Our target was an ABC-three component systems C-terminal domain-containing protein from Actinomycetes: MAGALQPGRDGARPVLEGFPEPKSPEVVVVAPPTQSAPTPTPQVYLQYIYDADDWEDFTVEWVRQFGSWSGRPYVRVQRMGGAGDRGADVAACLSAQGTAGEWHCYQCKHYVKPLGQSDAFPEMVKIFVAKILGTYELPTRYVFVAPKIGTGLERLLLNPPQLKDEFFAAWDDKNSKLGTKPKLTPEMRTAVGALAQATDFSMFEARNLEEILKLHAATPHHVRRFPQPLKQRPAADPAPPDQAPHEAVYVRKLLDAYNAKHGLALETLQQARDHAKVSGHLFRQRAAFFHAESLWRFAQESVPEATYTAIETDLYDAVIEIEDRDHASGYARLEAVLDAAVAHTPNPANILAPVVKVIDLKGMCHRLANDDRLTWCKEEAL

Our starting design was this 63-residue minibinder: GLDLRRQADRHELVRRFWEWFARELQAFKDRDADMDGGDDDRDADRLRERFRARQADLQRRLQ

Predicted complex (target, then binder):
């Protein structure tokens, strides 16, 4: 397959083959306040801002991570939604046979009130009906996923024999509504009772919000879903005295500009460092480059990868027409581009904007030059 | 008024948005704690609708 080892692609972590990625929430991230109002916690987002579809998409994200950590990777994790919801909201399949093989069901409920027996038992009936109808094999694990799990239900789930006894107490009680939603024929009711009697209720579990948030925090999706104030940006390291391997391209381009401007034949960083006409300018350019490198590194630790890339791309768009014009020299082109970069204002909606300094913008021009996207001395056509 | 060309004023607009939401959430929790049961999920849907409308307006102003 083309480009499987491309640098920067999704952090080198393998994903389950052939499965669609979960959809990002349609809620656009709003930069959190820096100082005076509390940032909404993930708990507030999940309980009061998310709807049921958000809750299911969020569930797919951490379920995929959880399967990888458990040593039993899922082949497929998929929302089952729509009119086909026959008792399963998210199916996590352990084989290519899907729900006809071994699979785990994650049943997502997004209620304001805690999930109780009166909510859970009808869902259990639905999965038994789905097995009898041949829609699914019984899952080997059935997990209730809700922001709040009632303490009574949680206690029963920790005691499967008692959970089964309580299910049948409700199933056999003529005053209970269990088995009326869905409405069952007498034949189906008999079949469900027989299947439930033969089933080990240890298959039923729940995950509480604290557990779910810990699992989700380990995914690459977490920062994007739950905005947080930026951490303090550390000071940039000074440029090393010798040329670092990864700065060679932009340094060469600077030397070319100096040579053309001053009639020089500089071939190395060291020669330019020792040259009175260019050493100060070179020092400032290298300081800028490493300052922008520190911003890039900070961004990798603090925000999604695309956040930094968006700033750099906008800067490229701001300066490329200036770089492309006629200039008296490559040095004049360099200075015109740097002047435009200094005047550029990063998009204020970008969460990195508050920590971007003028020196970063100049350094980004050298990062772009290092990537061969900007060049000061152009080849002449004959 | 706020001048949204200035970064501090953009931050202030975001701060006002989250202060508004904190007030709305507290009002929702106060109603949920009362004996006015039966409509909790509908009230939560209305809170989410107001949130999304205000968020969309905020994003337009910050562009």
């Amino acid at each position: 397959m083309a480009g499987a080892l491309q640098p920067g692609r999704d952090g080198a972590r393998p994903v389950l083959e052939g499965f669609p990625e979960p959809k990002s929430p349609e809620v656009v991230v709003v930069a959190p306040p820096t100082q005076s109002a509390p940032t909404p916690t993930p708990q507030v987002y999940l309980q009061y801002i998310y709807d049921a579809d958000d809750w299911e998409d969020f569930t797919v994200e951490w379920v995929r991570q959880f399967g990888s950590w458990s040593g039993r990777p899922y082949v497929r994790v998929q929302r089952m939604g729509g009119a086909g919801d026959r008792g399963a909201d998210v199916a996590a399949c352990l084989s290519a046979q899907g729900t006809a093989g071994e699979w785990h069901c994650y049943q997502c409920k997004h209620y304001v009130k805690p999930l109780g027996q009166s909510d859970a038992f009808p869902e259990m009936v639905k999965i038994f009906v789905a097995k009898i109808l041949g829609t699914y094999e019984l899952p080997t694990r059935y997990v209730f996923v809700a922001p709040k799990i009632g303490t009574g239900l949680e206690r029963l789930l920790l005691n499967p024999p008692q959970l089964k006894d309580e299910f049948f107490a409700a199933w056999d009680d003529k005053n209970s509504k269990l088995g009326t939603k869905p409405k069952l024929t007498p034949e189906m009711r008999t079949a469900v009772g027989a299947l439930a009697q033969a089933t080990d209720f240890s298959m039923f579990e729940a995950r509480n919000l604290e557990e779910i948030l810990k699992l989700h925090a380990a995914t690459p999706h977490h920062v994007r879903r739950f905005p947080q104030p930026l951490k303090q940006r550390p000071a940039a390291d000074p440029a090393p005295p010798d040329q670092a391997p990864h700065e060679a391209v932009y340094v060469r381009k600077l030397l070319d500009a100096y040579n053309a401007k001053h009639g020089l034949a500089l071939e190395t960083l060291q020669q330019a460092r020792d040259h009175a006409k260019v050493s100060g300018h070179l020092f400032r350019q290298r300081a800028a480059f490493f300052h922008a490198e520190s911003l890039w590194r900070f961004a990798q630790e603090s925000v999604p990868e695309a956040t930094y890339t968006a700033i750099e791309t906008d800067l490229y768009d701001a300066v490329i027409e200036i770089e492309d014009r006629d200039h008296a020299s490559g040095y004049a082109r360099l200075e015109a581009v740097l002047d435009a970069a200094v005047a550029h204002t990063p998009n204020p909606a970008n969460i990195l904007a508050p920590v971007v300094k003028v020196i970063d913008l100049k350094g980004m021009c050298h990062r772009l030059a290092n990537d061969d996207r900007l060049t000061w001395c152009k080849e002449e056509a004959l | 008024g706020l001048d949204l060309r200035r970064q501090a004023d953009r931050h202030e607009l975001v701060r006002r948005f989250w202060e508004w939401f904190a007030r709305e959430l507290q009002a929702f929790k106060d109603r949920d704690a009362d004996m006015d049961g039966g409509d909790d999920d509908r009230d939560a849907d209305r809170l989410r609708e107001r949130f999304r409308a205000r968020q969309a307006d905020l994003q337009r102003r910050l562009q």

The site on the target had three main parts: a long loop rich in valine and proline, running roughly from V28 to P40; a helical patch around Y48 and I49; and another loop from H110 to K113. The binder met them with two helices.

The structures and effects I'll describe all came from computation, and none from experiment. Each candidate was made from the best design so far, which I'll call the incumbent, and was compared with it.

Let's begin with Q55N, in the binder's second helix, where the glutamine only grazed target V27 and V28. Modelled in complex with the target, this variant was seemingly a stronger binder, and it became the incumbent. The asparagine formed a hydrogen bond to the backbone of target V27, and binder W18 picked up a contact with target Y45. Shortening the side chain by one carbon may have put its amide in a better place to meet the loop.

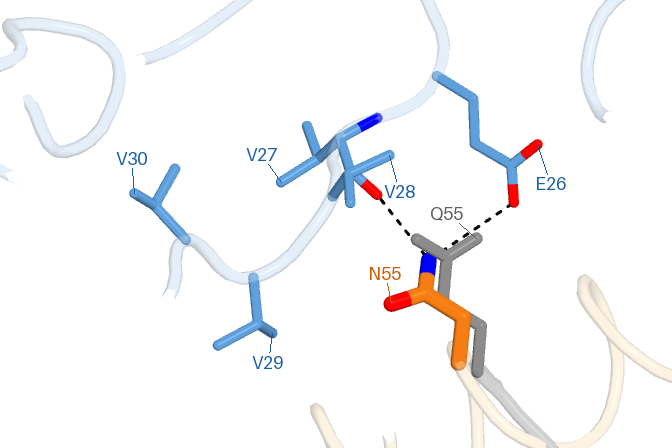
Q55N beside target residues E26 to V30, with the old side chain in gray, the new one in orange and the target's residues in blue. Only one of the repeated predictions is pictured each time, with dashes for its possible hydrogen bonds; the description keeps to bonds found in a majority of the models.

The next mutation, L25G, was in the first helix, where the leucine lay against target Y48. This variant was predicted to be a far weaker binder than the incumbent, and it could not be placed reliably on the target. Glycine has no side chain to cover a tyrosine ring and tends to loosen helices, so both effects may have contributed.

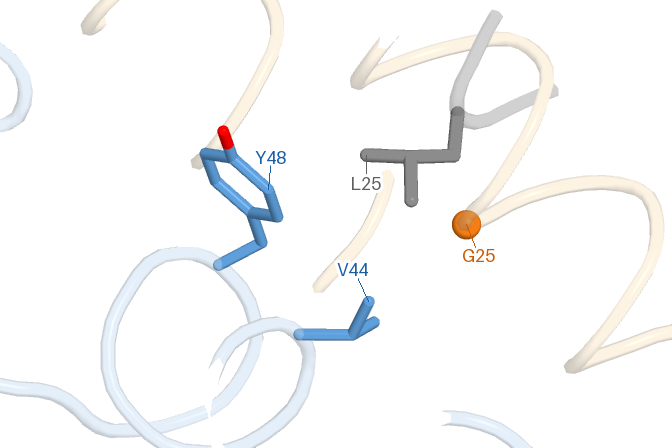
L25G with target V44 and Y48.

One turn earlier in that helix, F21M replaced a phenylalanine that rested on target I49. Following this mutation, the binder was expected to bind more weakly. No dependable picture of the complex emerged. Methionine is hydrophobic too, so the position probably benefited from the shape or rigidity of the ring.

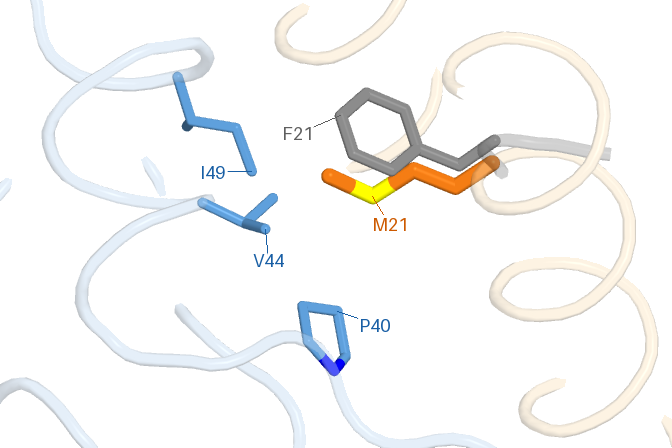
F21M with target P40, V44 and I49.

Near the end of the second helix, Q59Y changed a glutamine that was hydrogen-bonded to the backbone of target V27. With tyrosine in place, predicted binding was far weaker than for the incumbent, and the binder's position became uncertain. The ring presumably could not present a hydrogen-bonding group where the amide had been.

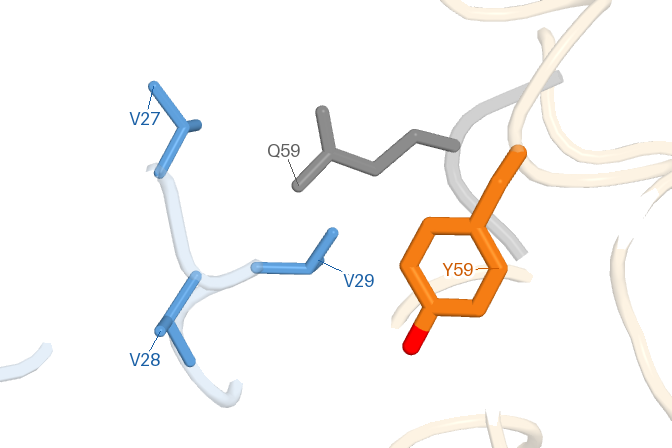
Q59Y laid onto the earlier design's pose, beside target V27, V28 and V29.

Then came F51D, at a second-helix phenylalanine that touched both V28 and I49 of the target. In the model, this candidate appeared to be a much weaker binder, with no well-defined way of docking. The ring had linked two nonpolar parts of the site, and a small, charged aspartate was probably costly to bury between them.

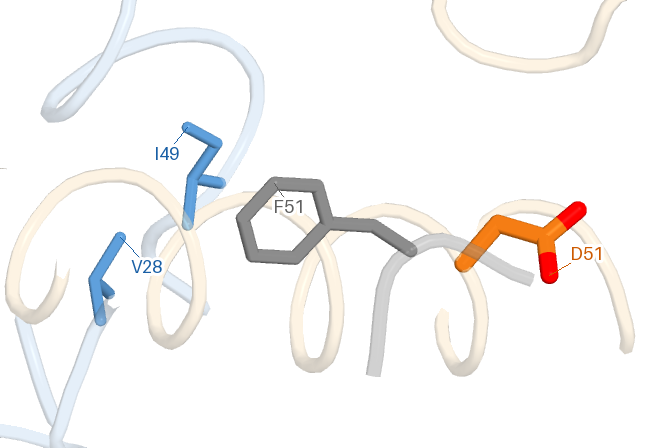
F51D superimposed on the earlier design's pose, with target V28 and I49.

Q59L took us back to the binder glutamine that bonded to the backbone of target V27. The variant was computed to be a far weaker binder than the incumbent, and its contacts could not be assigned with confidence. Leucine is close to glutamine in size, which suggests that the missing polar group mattered more than bulk.

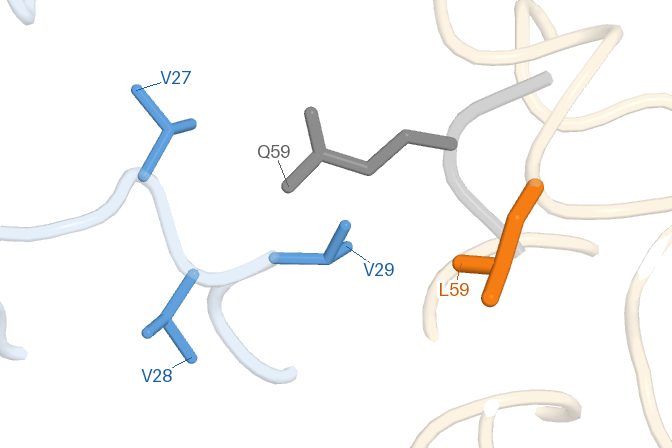
Q59L laid onto the earlier design's pose, near target V27 to V29.

In R48Y, the residue replaced was a second-helix arginine that lay along target I49, Y50 and D51 and hydrogen-bonded to the Y50 backbone. After this mutation, the binder was predicted to bind much more weakly, and the arrangement of the complex was unclear. Arginine offers a long, flexible stem and a positive tip, here near an acidic residue. A rigid, neutral tyrosine probably could not do the same job.

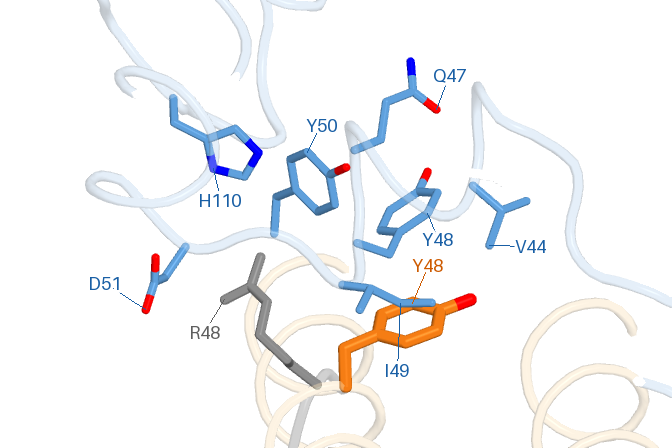
R48Y with target residues including I49, Y50 and D51.

Over in the first helix, R15M changed an arginine that touched target Q35 in the incumbent. With methionine there, modelled binding was weaker. The new side chain met target A37, but binder H11 lost its contact with target P32, and binder D40 lost its salt bridge to target K113. The binder may have shifted in a way that the new contact did not repay.

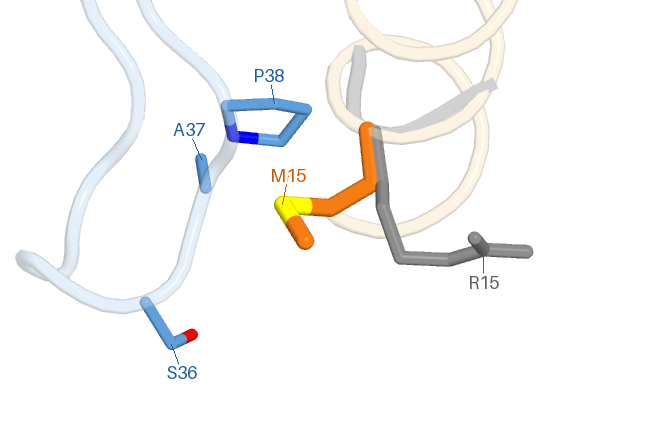
R15M with target S36, A37 and P38, the old binder laid onto the new pose.

N55Y revisited the binder's new asparagine, which bonded to the backbone of target V27. Modelled with the target, this variant was seemingly a weaker binder. Yet the tyrosine hydrogen-bonded to the backbones of target E26 and V28 and leaned on V27 and V28, while binder F51 also reached V27. These contacts don't explain the result. The incumbent kept its asparagine.

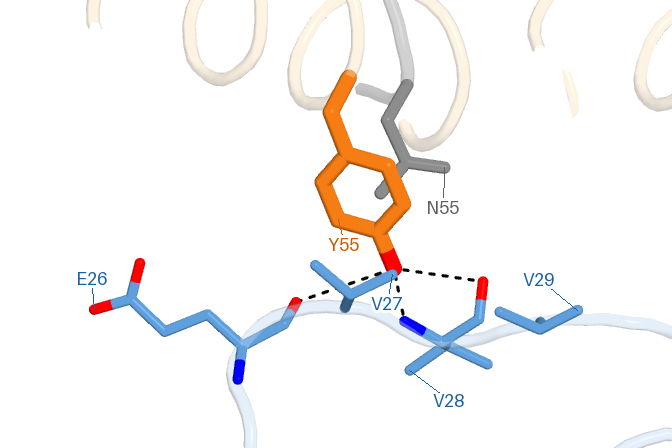
N55Y beside target E26 to V29.

The next candidate, Q59F, put phenylalanine in place of the glutamine bonded to target V27. It was predicted to be a far weaker binder than the incumbent and had no clear placement on the target. Tyrosine, leucine and phenylalanine all removed the amide, so losing its backbone hydrogen bond seems the simplest shared explanation.

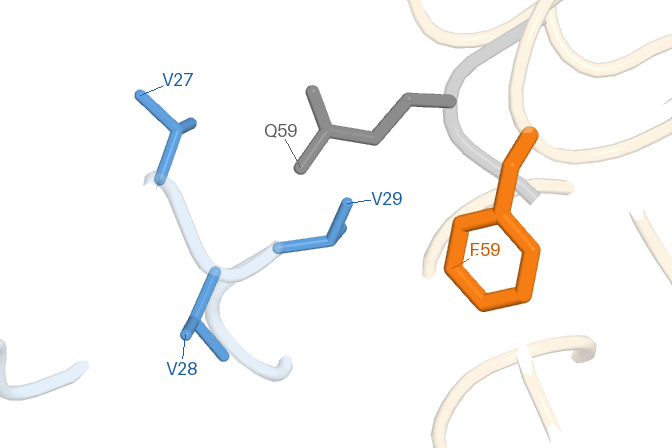
Q59F overlaid on the earlier design's pose, with target V27, V28 and V29.

Now consider H11D, in the first helix, where the histidine sat against target P32. Following this mutation, the binder was expected to bind more strongly, and the candidate became the incumbent, carrying Q55N+H11D. The aspartate contacted target T34, and binder R15 gained a contact with target A37. A shorter side chain may have let this stretch of loop settle better against the helix, though the effects of size and charge could not be separated.

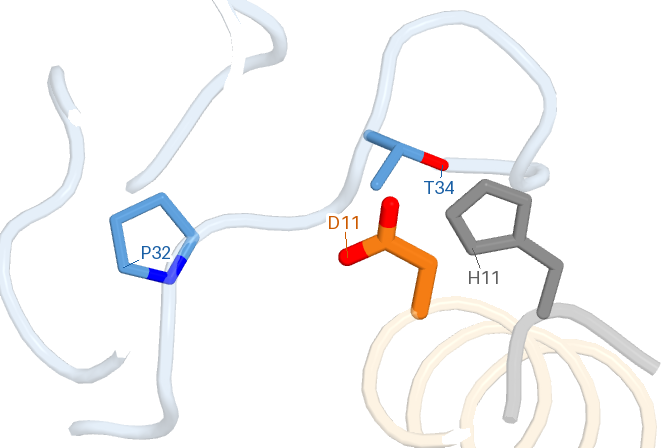
H11D with target P32 and T34.

F21D returned to the first-helix phenylalanine resting on target I49. With aspartate in place, computed binding was far weaker than for the incumbent, and the model gave no trustworthy arrangement. Compare that with the milder loss for methionine: both fit a nonpolar patch that preferred a ring and tolerated a charge poorly.

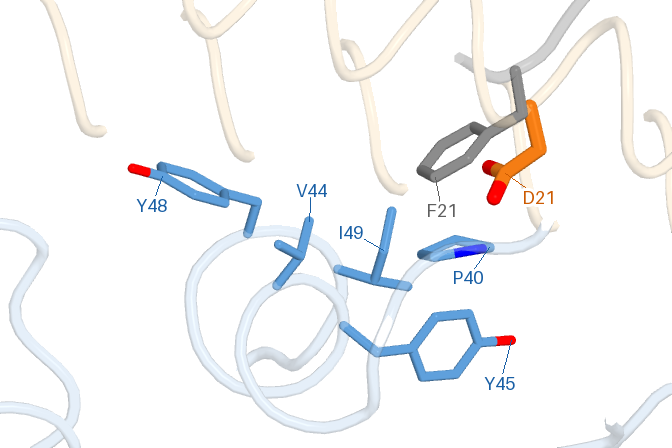
F21D among target P40, V44, Y45, Y48 and I49.

Early in the second helix, D40A replaced an aspartate that touched target V112 and formed a salt bridge with K113. In the modelled complex, this variant looked like a much stronger binder, and it took over as the incumbent. The alanine kept the V112 contact, and binder D32 gained a backbone hydrogen bond with target K113. Alanine favors helices and is easier to bury beside a valine, which may have outweighed the lost salt bridge. It may also have eased repulsion in this aspartate-rich part of the binder.

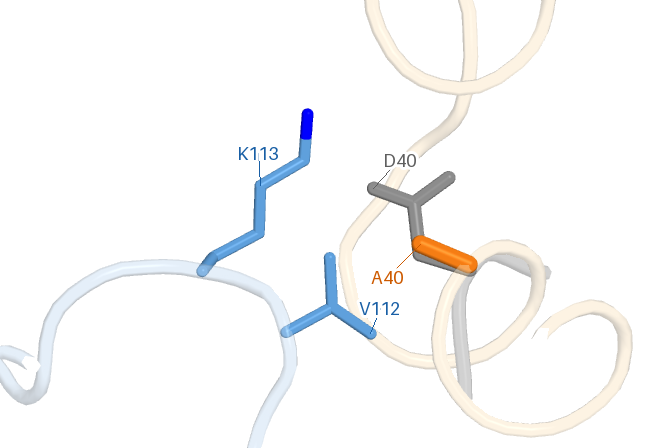
D40A with target V112 and K113.

Next door, D41I replaced an aspartate that lay against target Y111 and hydrogen-bonded to the backbone of V112. This variant was predicted to be a far weaker binder than the incumbent. The isoleucine made no lasting contact with the target. Binder F28 and A40 also came away from target V112, and binder K29 from target Y48. The aspartate's hydrogen bond had probably helped hold this whole end of the binder in place.

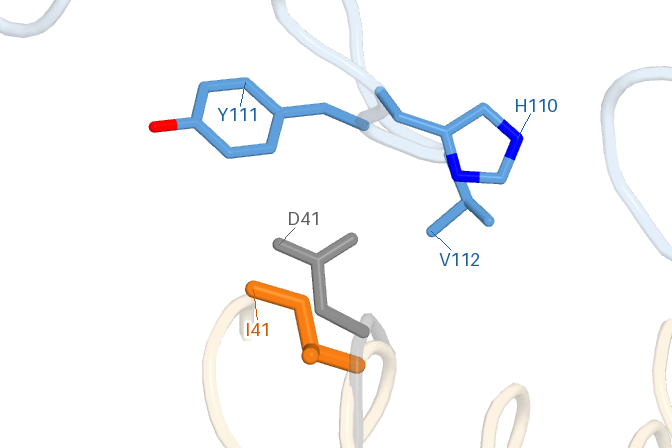
D41I with target H110, Y111 and V112.

That left Q55N+H11D+D40A as the best design overall, with a confidently modelled interface and much stronger predicted binding than the start. Here is its sequence: GLDLRRQADRDELVRRFWEWFARELQAFKDRDADMDGGDADRDADRLRERFRARNADLQRRLQ

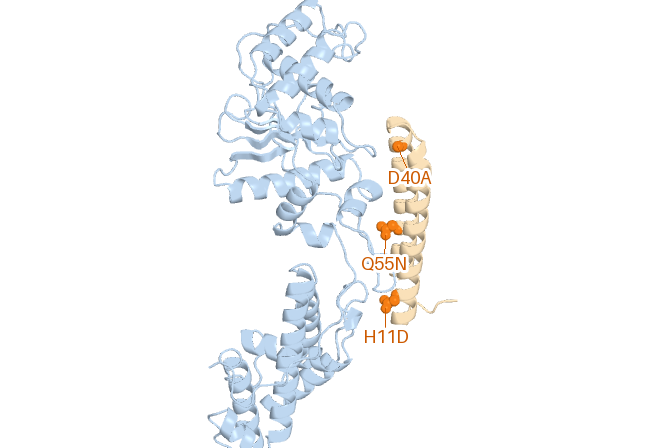
The final complex, with the target in pale blue, the binder in pale orange and the side chains of D11, A40 and N55 as orange spheres.

So what did the predictions favor against this target? At the center, they favored a nonpolar face, with binder F21 and F51 on target I49 and binder L25 on target V44 and Y48. Binder W18 and F28 extended that face, although neither was varied.

Around it, they favored polar side chains able to reach the target's backbone: binder D41 to V112, R48 to Q47 and Y50, and N55 to the long loop, where its partner in the final model was V29. Binder Q59 was also preferred to every replacement tried, though it was not among the final contacts. Elsewhere on the binder, the preferences were aspartate at 11, arginine at 15 and alanine at 40, even at the price of a salt bridge.

The predictions argued against putting charge or glycine into the nonpolar face, against trading the F21 ring for a flexible chain, and against replacing the backbone-bonding residues with aromatic or greasy ones.